Side-chain replacements in a minibinder against the molybdopterin synthase sulfur carrier subunit

The target was the molybdopterin synthase sulfur carrier subunit.

Target sequence: MGPAPTITIHVPGPLRTYCAGAAQLSISAHTVRAALEDLEWSQSALYRNVCDETGTLRRHLNVFVNADNVRDLDGIDTTLTPGDVLTILPAVSGG

Starting binder sequence: SAIEAEIRYHLGNIQDIINLSVEVIEEGPESATAQELLRIMASAARKELAFVEKLVPLYKKEIAENQ

This is the structural model for those sequences.
């Protein structure tokens, strides 16, 4: 397997408190799952607010790889390419 | 119905994308990073809308069949 691509994670404002105020994080990972696993180690407070105790993305969050919702791709097994932007998008409850 | 729920899901994504774009603008829209993120988010909203546009005819058919 070749080297993991470097990608950017955009952290929305409400979650930045969990990563020292950073709006963006740089991570090398082959898939969204691998990126989340990196966060579990590197940004554990953020990780706990993005994933549940089973390692599953919390239901009220969406993750986009560039302009595509991973739900419309391969979910957290979606493959990443160098320079991809992962955007964590917390749902505003329906109103 | 499952079709209605899927439409609501995509419309919710559009609303959330709009809310995030307002946040990005309020934080300082002039940086190259903010402008690129806004461009990505606009493209994402257009894709979500395209899903809704494909689902609306199916939902209209479902309503007509249920009278």
């Amino acid at each position: 397997m070749g080297p993991a691509p470097t990608i950017t994670i955009h952290v929305p404002g409400p979650l930045r408190t969990y990563c020292a105020g950073a709006a963006q994080l740089s991570i090398s990972a082959h898939t969204v799952r691998a990126a989340l696993e990196d966060l579990e180690w590197s940004q554990s407070a953020l990780y706990r607010n993005v994933c549940d105790e089973t390692g599953t993305l919390r239901r009220h969050l969406n993750v986009f790889v560039n302009a595509d919702n991973v739900r419309d791709l391969d979910g957290i097994d979606t493959t990443l390419t160098p320079g991809d932007v992962l955007t964590i998008l917390p749902a505003v409850s329906g109103g | 119905s499952a079709i209605e729920a899927e439409i609501r899901y995509h419309l919710g994504n559009i609303q959330d994308i709009i809310n995030l774009s307002v946040e990005v603008i309020e934080e300082g829209p002039e940086s190259a990073t903010a402008q690129e993120l806004l461009r990505i988010m606009a493209s994402a909203a257009r894709k979500e809308l395209a899903f809704v546009e494909k689902l609306v005819p199916l939902y209209k058919k479902e309503i007509a069949e249920n009278q």

All structures were computer models, and effects on binding were predicted from them rather than measured.

The first mutant changed Glu23 to Asp in binder helix 1. The starting design could not be placed reliably on the target, so Glu23 had no assignable contacts. Predicted affinity was lower, and the starting design remained the current lead. The mutant's placement was also uncertain, leaving no structural explanation.

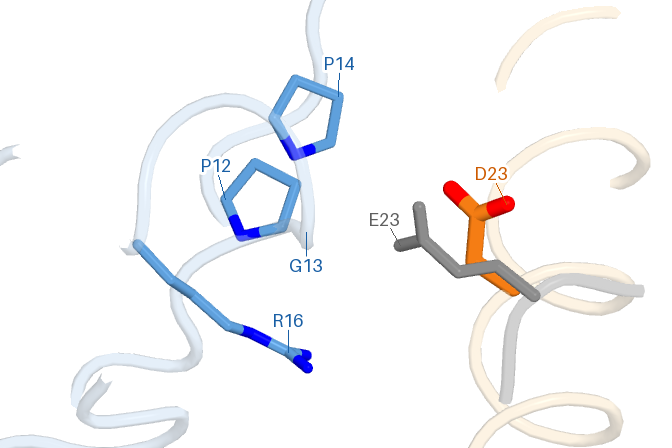
Glu23 to Asp (old side chain gray, new orange), with target Pro12, Gly13, Pro14 and Arg16 in blue. Only one of the repeated predictions is pictured each time, with dashes for its possible hydrogen bonds; the description keeps to bonds found in a majority of the models.

In binder helix 2, Glu48, likewise without assignable contacts, was changed to Gln. Predicted affinity was much higher, and this mutant became the current lead. Gln48 lightly brushed target Phe64, Ala67 and Asp72. Glutamine resembles glutamate in size but is neutral, so the replacement probably removed an unfavorable charge beside a nonpolar patch and an acidic residue.

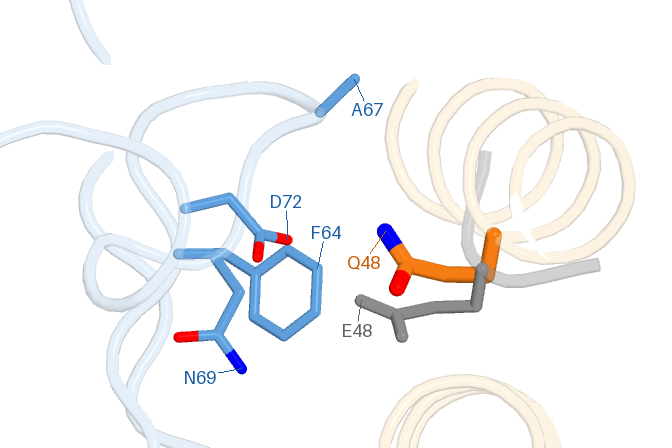
Glu48 to Gln, with target Phe64, Ala67, Asn69 and Asp72.

Glu36 to Trp altered a helix 2 residue that made no consistent contact with the target. The mutant had much lower predicted affinity and was set aside. It no longer adopted a well-defined binding position, so contacts could not explain the loss.

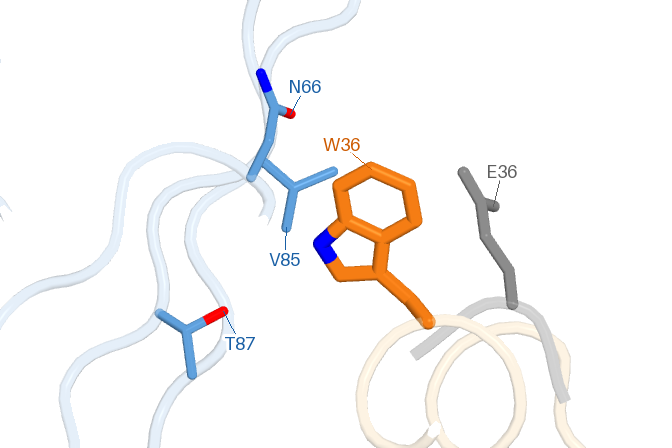
Glu36 to Trp, with target Asn66, Val85 and Thr87.

Binder Glu27, which formed a salt bridge from helix 1 to target Arg16, was changed to Tyr. Predicted affinity was much lower than that of the current lead. Tyr27 rested against target Ala23 instead, and this small nonpolar contact was apparently a poor exchange for the charge pair.

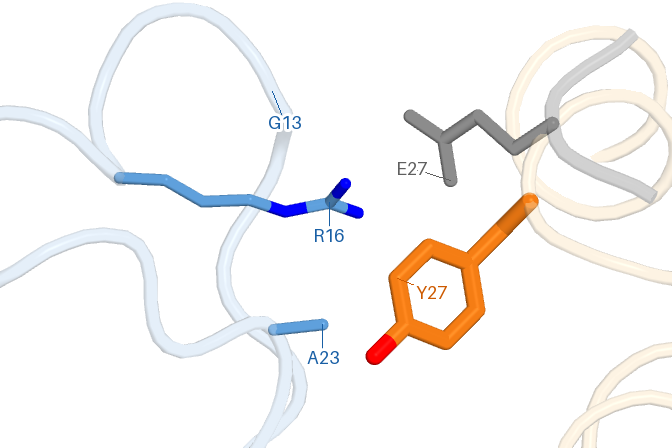
Glu27 to Tyr, with target Gly13, Arg16 and Ala23.

Ser43 to Glu lengthened a helix 2 side chain that only grazed target Ala67. This gave higher predicted affinity, and Glu43 joined Gln48 in the current lead. The glutamate lay more fully against Ala67 without forming a salt bridge, which suggested that its longer carbon chain supplied packing beyond the reach of serine.

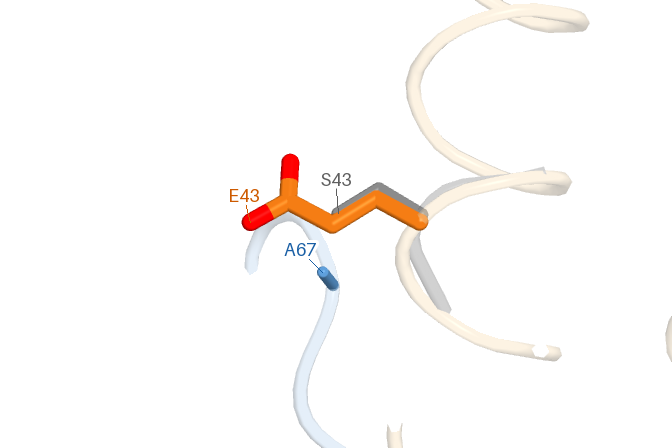
Ser43 to Glu, with target Ala67.

In binder helix 1, Leu20 sat against target Leu89 and was changed to Ile. Predicted affinity was essentially unchanged, and leucine was retained. Ile20 contacted target His10 and Pro12 as well as Leu89. The two isomers probably buried similar amounts of nonpolar surface despite the wider spread of contacts.

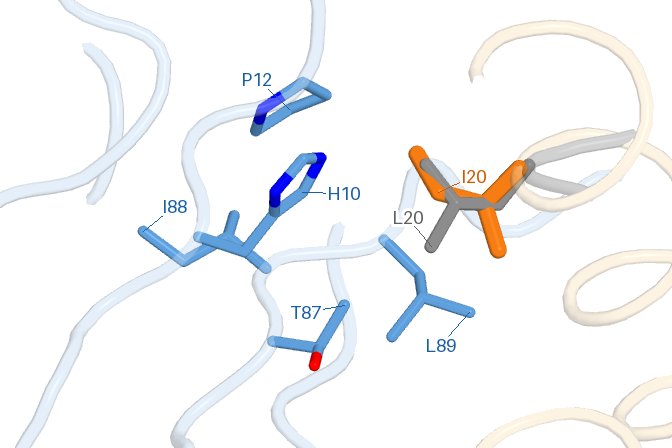
Leu20 to Ile, with target His10, Pro12, Thr87, Ile88 and Leu89.

Leu37 to Ala shortened a helix 2 side chain that leaned on target His10. The result was a much lower predicted affinity. Ala37 scarcely reached His10, and the salt bridge between binder Glu23 and target Arg16 disappeared. Binder Tyr9, Leu20 and Lys47 gained contacts with target Asn69, Pro12 and Asp68, respectively, but these apparently could not offset the loss of nonpolar bulk beside His10.

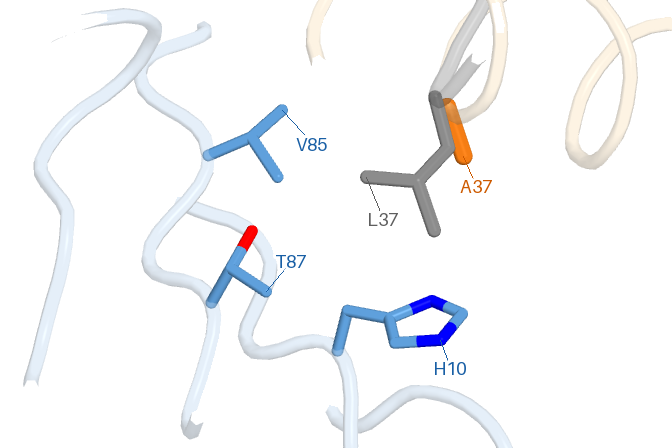
Leu37 to Ala, with target His10, Val85 and Thr87.

Binder Gln15, in contact with target Val92 from helix 1, was changed to Leu. Predicted affinity stayed about the same, so the current lead kept glutamine. Leu15 also touched Val92, suggesting that this loop residue was served about equally by a polar or a nonpolar neighbor of similar size.

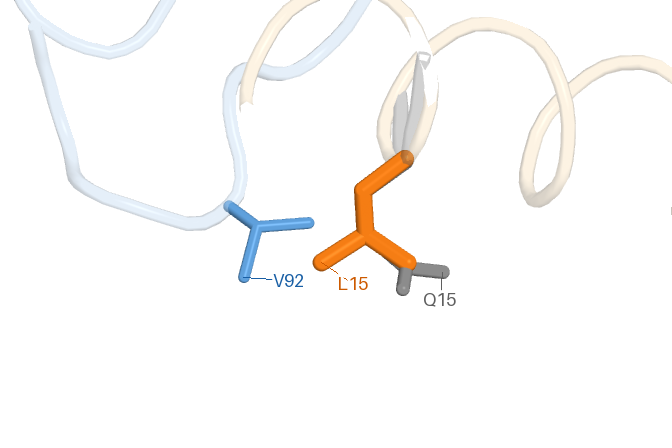
Gln15 to Leu, with target Val92.

Leu37 to Tyr placed an aromatic ring at the helix 2 position that contacted target His10. Predicted affinity was much lower, and leucine stayed. No dependable arrangement of the complex emerged for this mutant. Tyrosine's hydroxyl group may have been hard to accommodate there, although no contacts were available to support that idea.

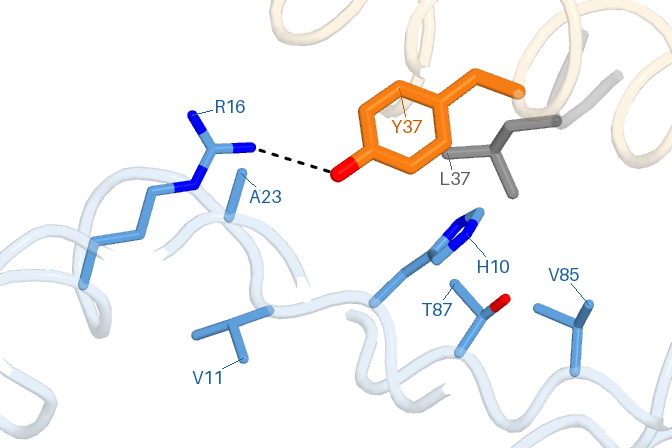
Leu37 to Tyr, with target His10, Val11, Arg16, Ala23, Val85 and Thr87.

Binder Ala44, nestled against target Phe64 and Ala67 from helix 2, was changed to Met. The mutant's predicted affinity was much lower than the current lead's. Met44 kept both contacts and reached target Thr87, while binder Leu20 gained target Pro12. However, binder Tyr9 lost its hydrogen bond and packing with target Asp72, and binder Asn13 parted from Phe64. The longer side chain probably crowded a close-fitting spot and disturbed helix 1.

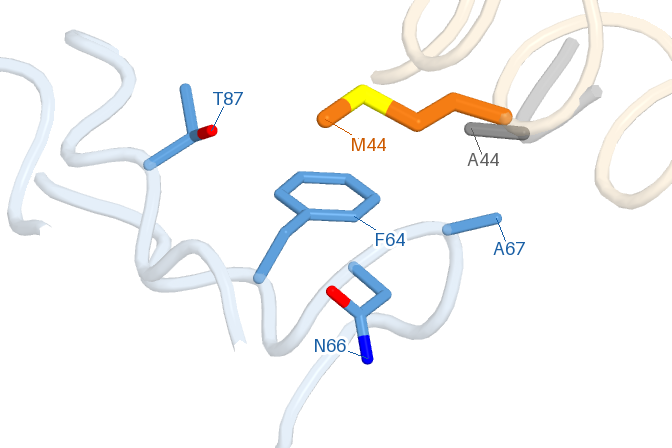
Ala44 to Met, with target Phe64, Asn66, Ala67 and Thr87.

The binder's own His10, a helix 1 residue in marginal contact with target Asp72, was changed to Arg. Predicted affinity was higher, and the replacement was carried forward with Glu43 and Gln48. Arg10 formed a salt bridge with Asp72, though it also approached the positive charge of target Arg71. Binder Glu6 now paired with Arg71, and binder Tyr9 traded its hydrogen bond and packing with Asp72 for the same contacts with target Asn62. The new charge pairs probably outweighed both the repulsion and a lost contact between binder Asn13 and target Phe64.

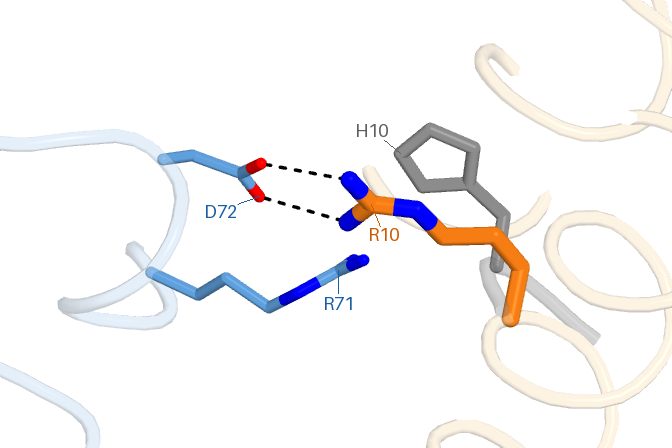
Binder His10 to Arg, with target Arg71 and Asp72.

Ala44 to Lys introduced a long, charged side chain where binder helix 2 met target Phe64 and Ala67. Much lower predicted affinity followed, and alanine was kept. Lys44 retained only Phe64, and the binder shifted on the target. Binder Glu6 lost its salt bridge with target Arg71, binder Tyr9 moved from target Asn62 to Asn69 and Asp72, and binder Asp16 gained a hydrogen bond to Asn62. As with methionine, the site seemed to lack room for a long side chain.

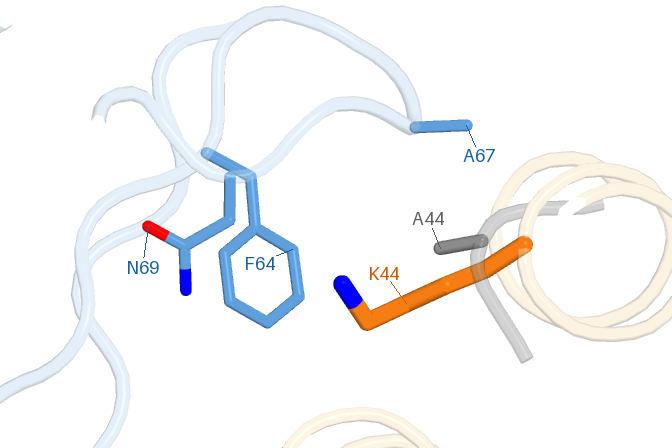
Ala44 to Lys, with target Phe64, Ala67 and Asn69.

Met41, which lay against target Thr87 from binder helix 2, was changed to Phe. There was no appreciable change in predicted affinity, and the replacement was not adopted. Phe41 preserved the Thr87 contact. Binder Asn13 regained target Phe64 while binder Leu20 lost target His10, changes that may have offset each other.

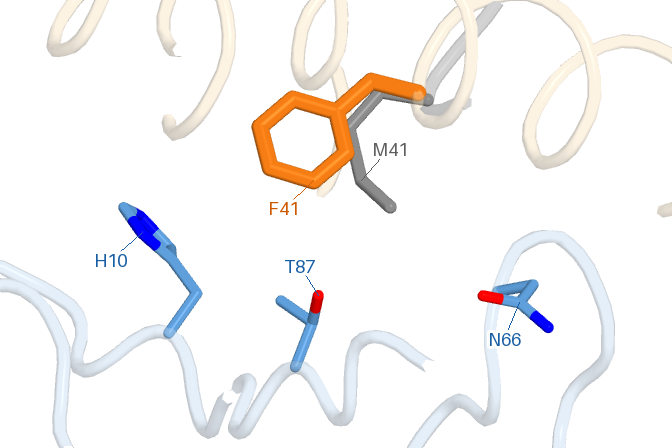
Met41 to Phe, with target His10, Asn66 and Thr87.

Ile17 to Leu moved the branch point of a helix 1 side chain that abutted target Phe64. Predicted affinity was similar to that of the current lead, which kept isoleucine. Leu17 reached both Phe64 and target Leu89, but binder Met41 lost its contact with target Thr87. Nonpolar packing thus appeared to be redistributed with little net gain.

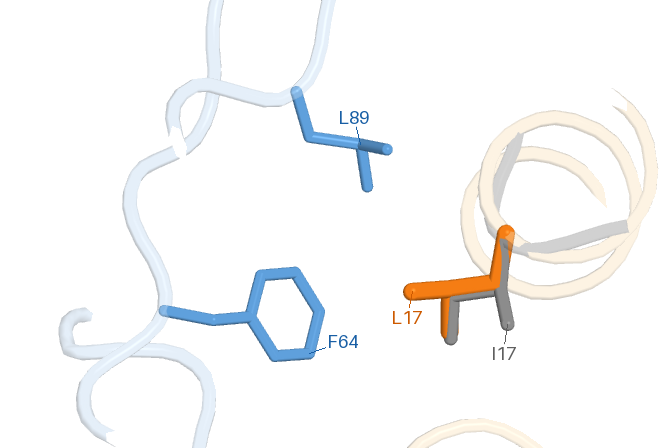
Ile17 to Leu, with target Phe64 and Leu89.

Asp16 to Gly removed a helix 1 side chain from a residue that contacted target Leu89 and Ala91 and hydrogen-bonded to the backbone of target Val92. Predicted affinity was about the same, and aspartate was retained. Gly16 made only glancing contact with target Leu89, Pro90 and Val92. The contacts did not explain this tolerance, although the cost of stripping water from aspartate may have canceled the benefit of its interactions.

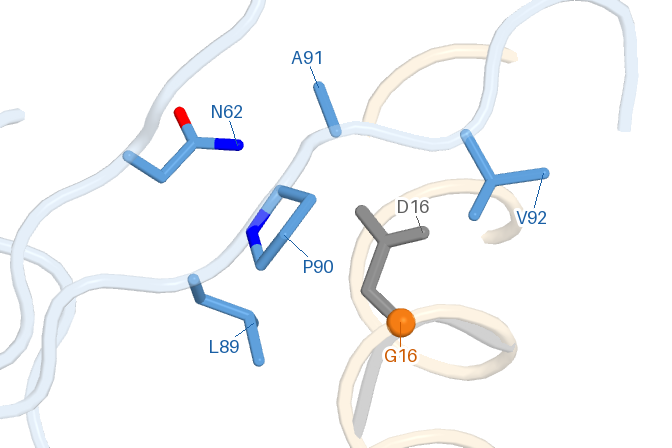
Asp16 to Gly, with target Asn62, Leu89, Pro90, Ala91 and Val92.

Binder Leu37, the helix 2 neighbor of target His10, was changed to Phe. Predicted affinity was little altered, and the current lead stood. Phe37 covered target His10, Val85 and Thr87, and binder Asn13 regained target Phe64. A sizable nonpolar side chain therefore seemed sufficient here, and the contrast with tyrosine pointed to the hydroxyl, rather than the ring, as that mutant's likely problem.

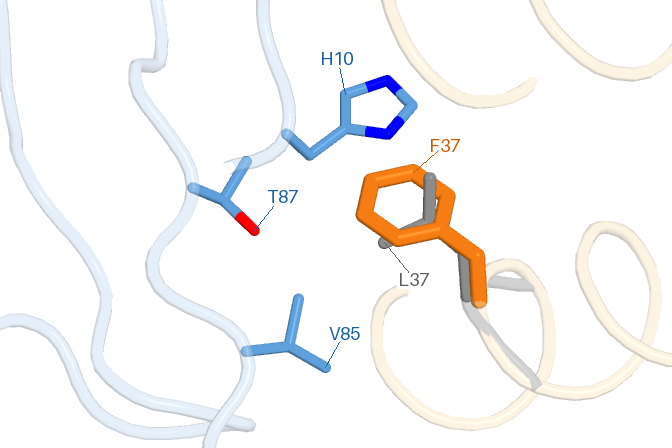
Leu37 to Phe, with target His10, Val85 and Thr87.

The best design overall combined His10 to Arg, Ser43 to Glu and Glu48 to Gln. Its predicted affinity was much higher than that of the starting design, and its modeled interface was well defined.

Final binder sequence: SAIEAEIRYRLGNIQDIINLSVEVIEEGPESATAQELLRIMAEAARKQLAFVEKLVPLYKKEIAENQ

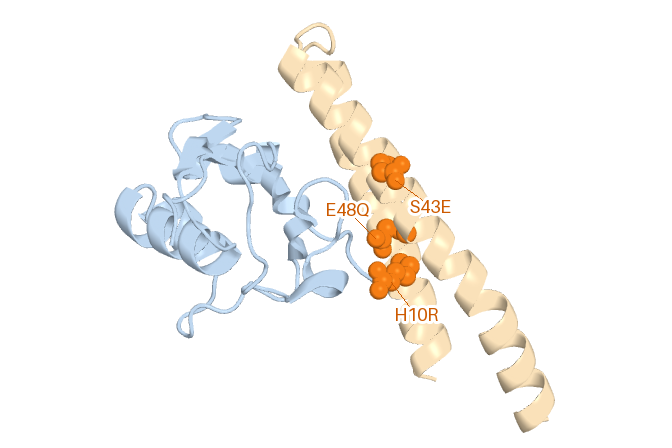
The final complex, with the target pale blue, the binder pale orange and the side chains that differ from the start as orange spheres.

Overall, the predictions favored a nonpolar binder face over the target's strands, with Ile17 and Ala44 on target Phe64, Leu20 on target Leu89, Leu37 on target His10 and Met41 on target Thr87. Binder positions 17, 20 and 41 each accepted another nonpolar residue, position 37 needed a substantial one such as leucine or phenylalanine, and position 44 was best kept small. Nearby, the models preferred neutral glutamine at binder position 48 and glutamate over serine at position 43, against target Ala67.

Charge pairs flanked this face, with binder Glu23 and Glu27 meeting target Arg16 at one end, and binder Glu6 and Arg10 meeting target Arg71 and Asp72 at the other. Binder positions 15 and 16 were indifferent to the replacements tried. The predictions argued against glutamate at binder position 48, long side chains at 44, alanine or tyrosine at 37, tryptophan at 36, a shorter acid at 23, and exchanging the salt bridge at 27 for a tyrosine contact.